The target was the thiol-disulfide isomerase/thioredoxin from Dielma fastidiosa.

Target sequence: MKKYRFILALTCLALTGCQKAAVMNIAEDSASYDLLDLNEQKVMLSDLQGKKVYIKFWATWCPICLGGLEDVQALASEDHDFEVVTIVTPNANGEKDTDAFIDWFQGLGMDQLPVLLDENGSLAEALNVRGFPTSAFFDAGGNLIKVQPGHLDNDAITSFMDSIE

Starting minibinder sequence: SEHRRNMAGLRRLARARDEGDFEQYIEVVKELADAGDELAQIKYRQLQVYQELFQEGYFTEDLVQIVMDGFYDYLKEAWQ

Predicted starting complex, target first:
Amino acid sequence: MKKYRFILALTCLALTGCQKAAVMNIAEDSASYDLLDLNEQKVMLSDLQGKKVYIKFWATWCPICLGGLEDVQALASEDHDFEVVTIVTPNANGEKDTDAFIDWFQGLGMDQLPVLLDENGSLAEALNVRGFPTSAFFDAGGNLIKVQPGHLDNDAITSFMDSIE
Amino acid sequence: SEHRRNMAGLRRLARARDEGDFEQYIEVVKELADAGDELAQIKYRQLQVYQELFQEGYFTEDLVQIVMDGFYDYLKEAWQ
Repeated sequence: MKKYRFILALTCLALTGCQKAAVMNIAEDSASYDLLDLNEQKVMLSDLQGKKVYIKFWATWCPICLGGLEDVQALASEDHDFEVVTIVTPNANGEKDTDAFIDWFQGLGMDQLPVLLDENGSLAEALNVRGFPTSAFFDAGGNLIKVQPGHLDNDAITSFMDSIE
Repeated sequence: SEHRRNMAGLRRLARARDEGDFEQYIEVVKELADAGDELAQIKYRQLQVYQELFQEGYFTEDLVQIVMDGFYDYLKEAWQ
């Protein structure tokens, strides 16, 4: 009865759902997401291709997020082998609308913090972002490596990014 | 009155926050939400997510304290 182990191997190959999560790619999926910069200009995630990417999802009502913005700005301003991007989803989970967010953010004076607006929430949904802050990690080929809820400091972010090829 | 209930609620939130009692903090917000306060209903749903993530080990007690401080300041400003 050795066919039993071959059946288990085929069953593992049939779990394509896990592979879909592992094969999400910034460039190939970029057209599916409606991202804007703070000038309300469309941004394609494929514009981030060629380097590893760290994304932090946050909200204006999230006290942990607000306490960490200066650190994320510093991380983004440093010379790394990865890009840093932060994302807010307007009109979702108690978040401000697009215009109100932009006005509020301009008042913070954080010129160096990279912020994109996930206008229809489709990126947060695709990554199953449940709460804030949440981190997403992409390799240099644009493949999603990990989505992790909770706060990560800059040392934790850098350490995980260094572990990614 | 709604105002009096909210002010009593803020005093209870301040006590729970100062004692580091996140479960009691959430319970106070829940009681105000159940009494019909729409802002408390929103904040209760947000706090339930933090409670879940804390139970799953994604947050430390220091971060939970930051949540209690920030939500208290928000509610105090909104209810006064």

All structures and outcomes below were computed, and none was measured in the laboratory.

The first design carried F71L, in helix 4 of the binder, where the phenylalanine rested against the target's W61 and P63. The variant was predicted to be a severely compromised binder relative to the starting sequence, which remained the baseline. It could not be placed reliably on the target. Leucine is hydrophobic too, but it probably could not replace a broad, flat ring against tryptophan and proline.

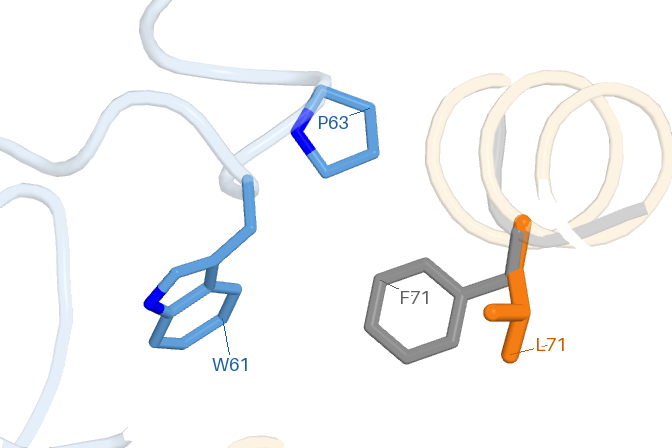
F71L laid onto the earlier design's pose, with the old side chain in gray, the new one in orange and target residues W61 and P63 in blue. Throughout, dashed lines are the polar contacts of just the one model drawn; only those that persist from model to model count as bonds in the text.

The next design combined L53D, at a helix 3 leucine that touched the target's P149, with F71Y, at the ring beside target W61 and P63. Owing to this pair, the modelled complex weakened greatly, and neither mutation was kept. No dependable binding geometry emerged. Both mutations brought polar groups to nonpolar contacts, and this design alone could not separate their effects.

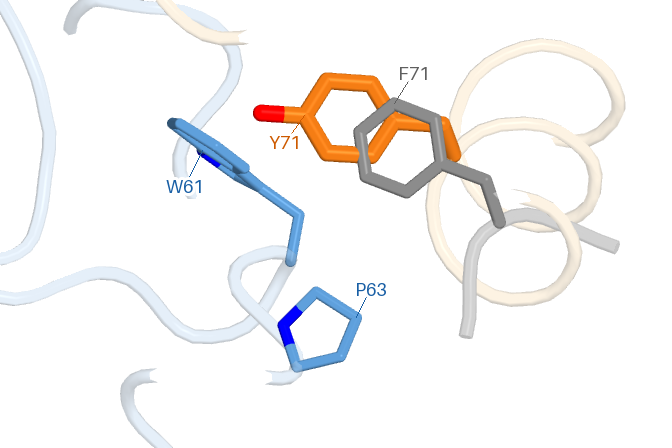
F71Y, shown with target residues W61 and P63.

L53D was then made by itself, again replacing the leucine next to target P149. For this variant, the predicted affinity declined steeply, and the baseline stood. Its position on the target was uncertain, but burying a short, charged side chain against proline was a plausible cost. L53D was thus enough to account for the previous result, leaving the effect of F71Y unknown.

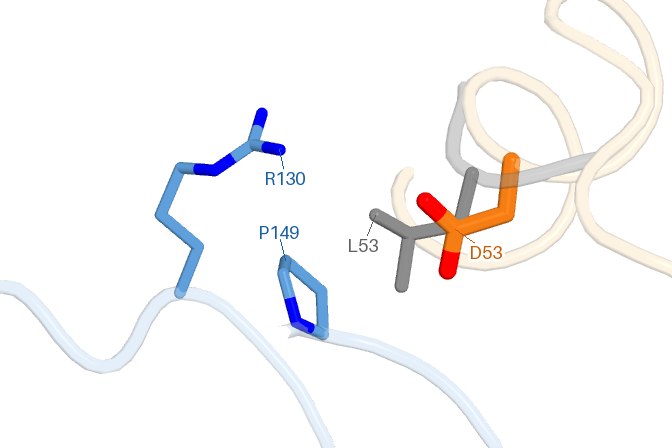
L53D superimposed on the earlier design's pose, with target residues R130 and P149.

Q55E changed a glutamine in binder helix 3 that had no persistent contact with the target. The variant behaved as an improved binder in the predictions and became the baseline. The glutamate found no lasting partner on the target either, so the contacts did not explain the gain.

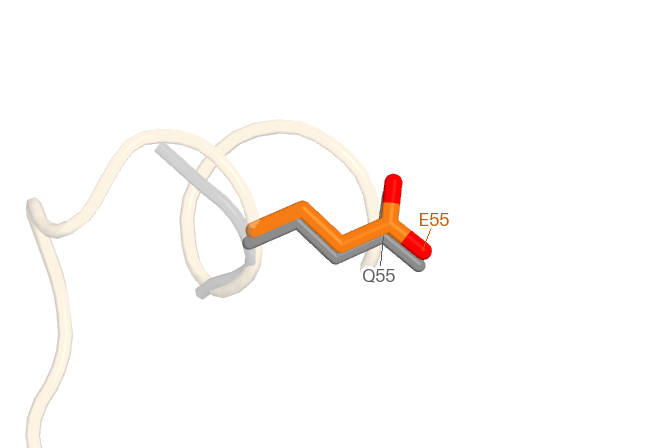
Q55E, with no target residue near enough to be drawn.

With E55 in place, I66L altered a helix 4 isoleucine that lay against the target's P63 and I64. Owing to I66L, the computed complex weakened, and isoleucine was retained. The leucine still reached both target residues, so no lost contact accounted for the decline. Moving the side chain's branch point may have made the fit less snug.

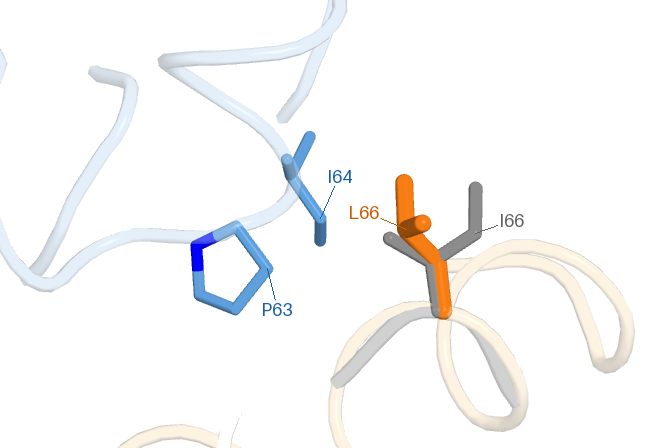
I66L with target residues P63 and I64, the old binder laid onto the new pose.

Q46K replaced a helix 3 glutamine that leaned on the target's W61 and hydrogen-bonded to the backbone of its N93. For the Q46K variant, the expected affinity fell sharply, and the mutation was dropped. The binder had no well-defined placement. Lysine is longer, charged and unable to accept a hydrogen bond, so it was probably a poor substitute for a neutral amide close to the target backbone.

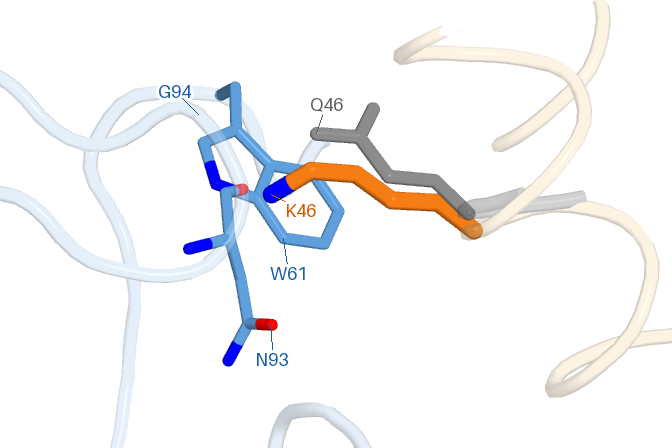
Q46K overlaid on the earlier design's pose, with target residues W61, N93 and G94.

Another design paired L53I, at the contact with target P149, with G70F, at a helix 4 glycine that only grazed target P63. It was predicted to be a far poorer binder than the baseline and was set aside. The modelled arrangement was too uncertain to assign contacts. A phenyl ring may have lacked room where glycine had been, or the beta-branched isoleucine may have fitted badly, but neither was tested alone.

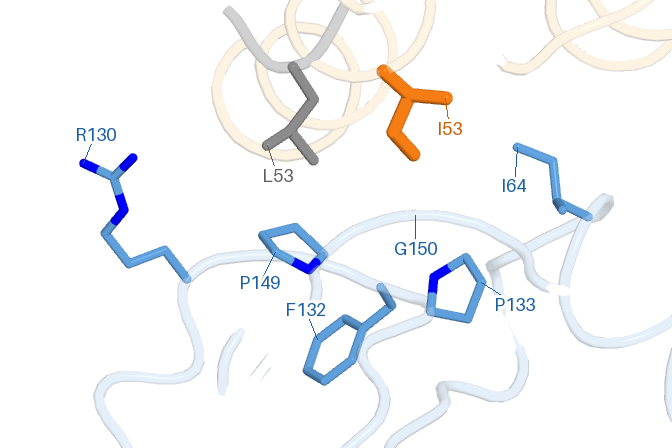
L53I among target residues I64, R130, F132, P133, P149 and G150.

F59W enlarged a residue in the loop between binder helices 3 and 4, where phenylalanine nestled against the target's I64 and G150. With this mutation, the predicted complex weakened markedly, and the baseline was unchanged. No convincing bound arrangement was found. The likely reason was that the indole was too bulky for a space that accommodated a phenyl ring.

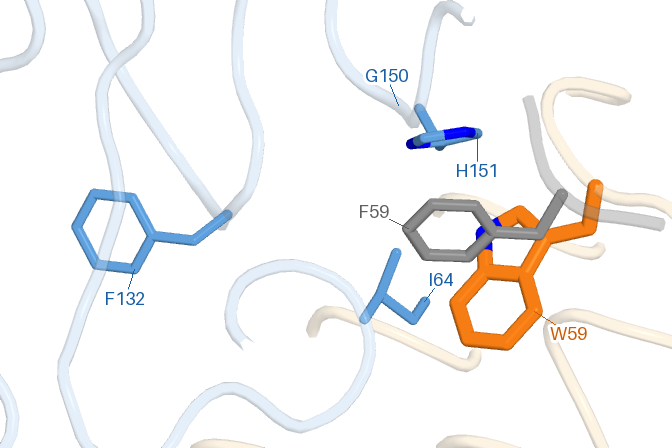
F59W laid onto the earlier design's pose, with target residues I64, F132, G150 and H151.

F59V and F71Y together changed the binder phenylalanines that met target I64 and G150, and target W61 and P63, respectively. The computed affinity of this variant declined heavily, and both mutations were discarded. V59 kept only target I64, and Y71 only target P63. Elsewhere, binder Y50 gained contact with target I64 but lost its hydrogen bond to the backbone of target F132, while binder I66 lost touch with I64. The disturbance seemed to spread across the interface, although it could not be assigned to either mutation.

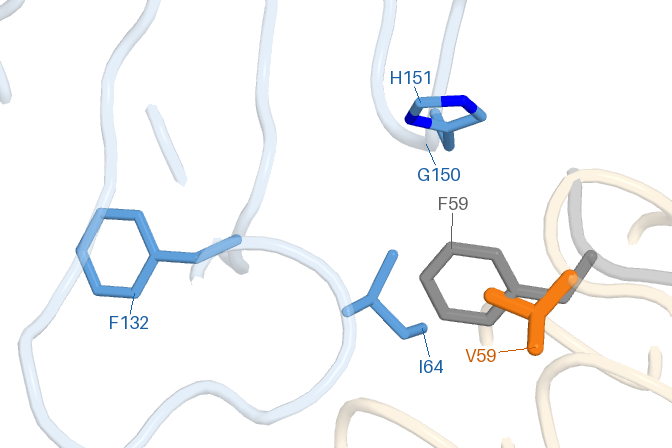
F59V, shown with target residues I64, F132, G150 and H151.

Y50W and E52W were introduced together in helix 3. The tyrosine had touched target W61 and hydrogen-bonded to the backbone of target F132, and the glutamate had formed a salt bridge with target R130. The variant was modelled as a badly compromised binder and was not carried forward. Its placement was unresolved. Removing both the hydroxyl and the negative charge presumably cost those polar interactions, and the added bulk may have contributed.

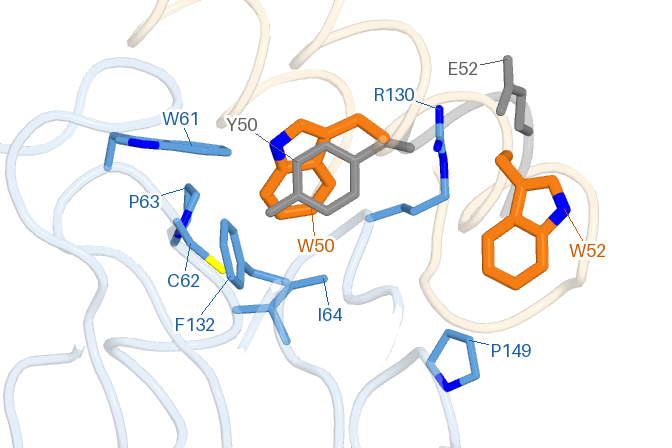
Y50W and E52W with target residues W61, C62, P63, I64, R130, F132 and P149.

Y74Q replaced a helix 4 tyrosine that made no consistent contact with the target. Owing to Y74Q, the predicted complex strengthened greatly, and the mutation joined Q55E in the baseline. The glutamine formed a hydrogen bond to the backbone of target W61. Its flexible amide could probably reach a backbone group that the rigid tyrosine could not.

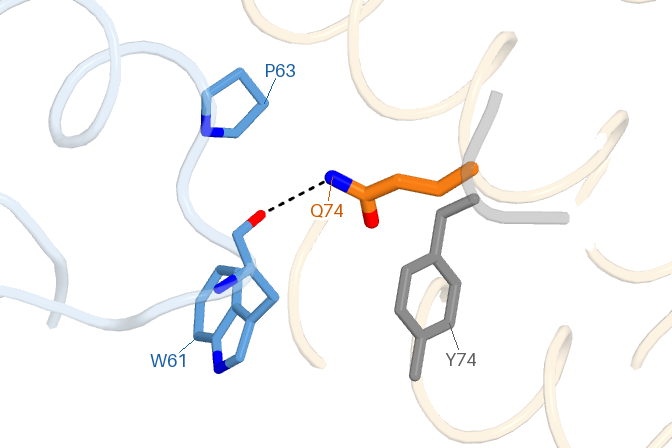
Y74Q beside target residues W61 and P63.

On that baseline, R45E changed a helix 3 arginine with no regular target partner, and F59W again changed the loop residue against target I64 and G150. For this variant, the modelled affinity dropped a long way, and neither mutation was adopted. E45 remained unengaged, while W59 touched I64 but not G150. The result agreed with the poor fit inferred for F59W alone, though a cost from the charge reversal could not be excluded.

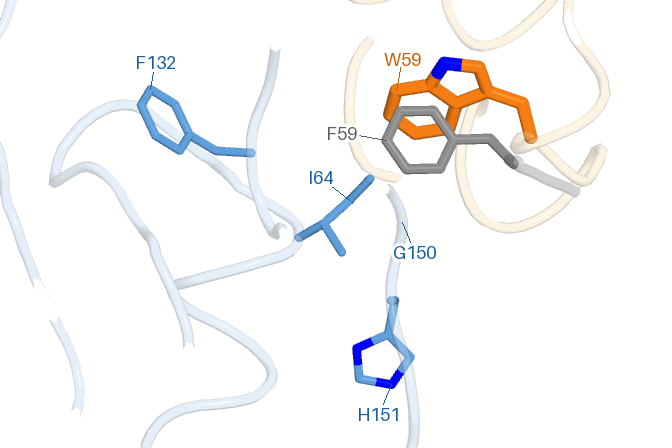
F59W, shown with target residues I64, F132, G150 and H151.

The next design combined G20W, at a binder loop glycine without stable target contacts, with L53W, at the leucine on target P149. It was predicted to be an improved binder, and both mutations entered the baseline. W20 did not engage the target, whereas W53 spread across target G131, F132, P149 and G150.

Other binder contacts shifted as well. I42 gained target W61 and G94, and Q46 gained target G131 while giving up its hydrogen bond to target N93. Y50 lost contact with target W61, and F59 with target G150. Broad packing of the indole against the target backbone was the likeliest source of the gain, but no design separated it from G20W.

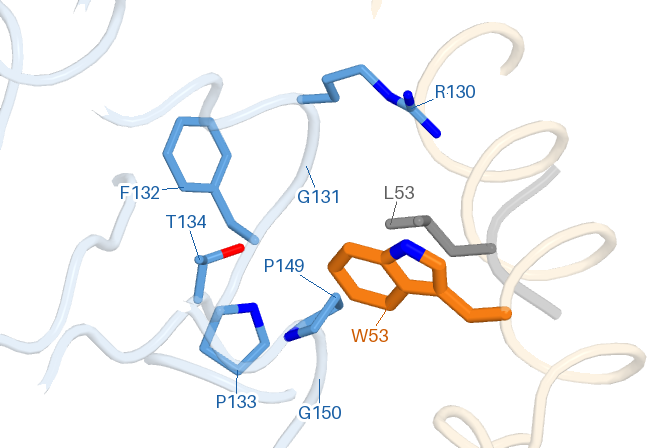
L53W among target residues R130, G131, F132, P133, T134, P149 and G150.

F54Y added a hydroxyl to a helix 3 ring with no sustained target contact, and Y58F removed one from a loop residue lying on target Q148 and P149. With these mutations, the computed complex stayed about as strong as before, and the baseline was kept. Y54 gained no partner, and F58 touched the same residues as the tyrosine had. This suggested that the ring at position 58 mattered more than its hydroxyl.

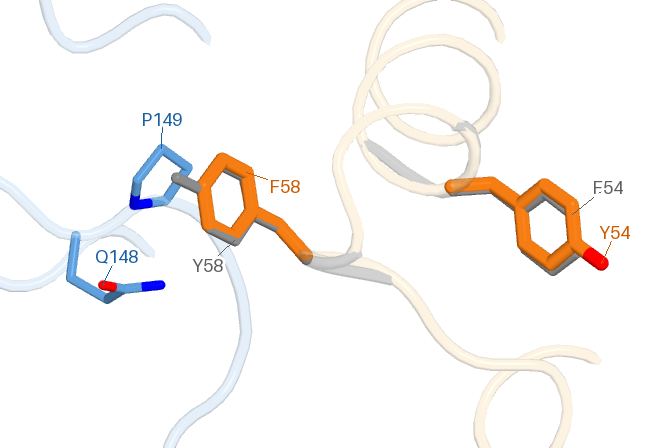
Y58F and F54Y with target residues Q148 and P149.

I42S and F71M replaced a helix 3 isoleucine that sat against target W61, N93 and G94, and the helix 4 phenylalanine on target W61 and P63. For this variant, the predicted affinity declined severely, and the baseline stood. S42 held no lasting contact, and M71 merely brushed P63. Binder Q46 also lost its contact with target G131 and the hydrogen bond it had by then formed to the backbone of target F132. Thinner packing around W61 was the probable cause, with each mutation's share unknown.

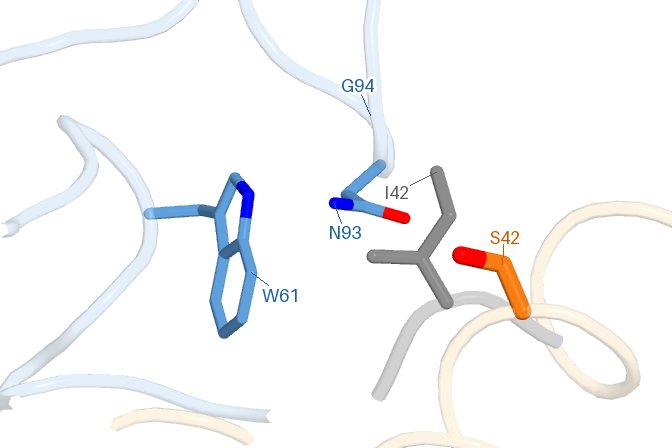
I42S, shown with target residues W61, N93 and G94.

I42V shortened the same isoleucine, and the accompanying Q46V removed the glutamine that touched target W61 and G131 and bonded to the F132 backbone. The variant behaved as a much weaker binder in the predictions and was not kept. V42 only skimmed target N93 and G94, V46 retained just W61, and binder Y50 lost contact with target I64. Valine probably lacked the reach needed here, and its side chain could not hydrogen-bond, but the two effects were not separated.

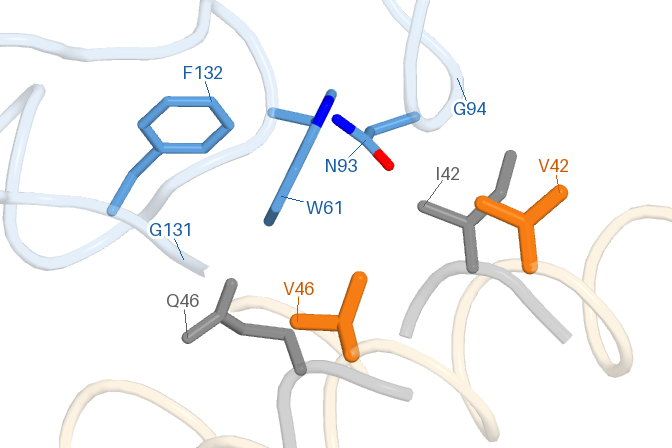
Q46V and I42V with target residues W61, N93, G94, G131 and F132.

The best design overall carried G20W, L53W, Q55E and Y74Q. It ranked far above the starting sequence in predicted binding, and its interface was modelled with confidence.

Final sequence: SEHRRNMAGLRRLARARDEWDFEQYIEVVKELADAGDELAQIKYRQLQVYQEWFEEGYFTEDLVQIVMDGFYDQLKEAWQ

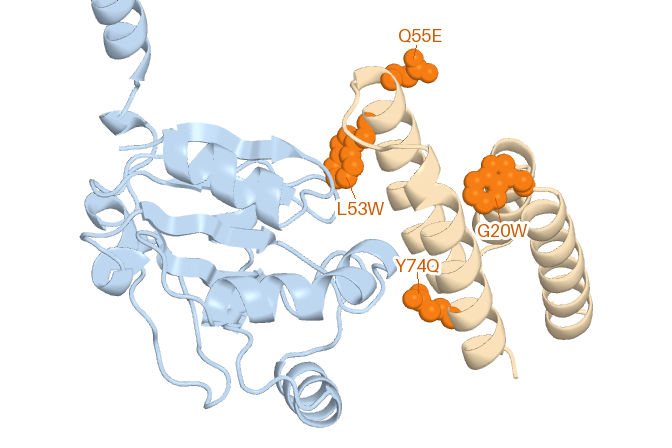
The whole final complex, with the target in pale blue, the binder in pale orange and the side chains that differ from the start as orange spheres.

Taken together, the predictions favored a binder that covered the target's W61, P63 and I64 with closely fitted hydrophobic side chains. Binder I42 and F71 lay against W61, I66 and F71 against P63, and Y50, F59, L63, I66 and V67 around I64. Shape mattered as well as hydrophobicity: phenylalanine was preferred at 59 and 71, and isoleucine over leucine at 66. The target surface spanning G131, F132, P149 and G150 appeared to suit a large aromatic residue at binder position 53, with either tyrosine or phenylalanine nearby at 58.

The favored polar contacts were mostly to the target's backbone, with binder Q74 bonding to W61, and Q46 and Y50 to F132. Binder E52 added a salt bridge to target R130, and glutamate at 55 helped for no evident structural reason. The predictions argued most directly against aspartate at 53, lysine at 46, tryptophan at 59 and leucine at 71. On the evidence of paired mutations only, they also disfavored smaller side chains at 42, 46 and 59, tryptophans at 50 and 52, and a bulky ring at 70.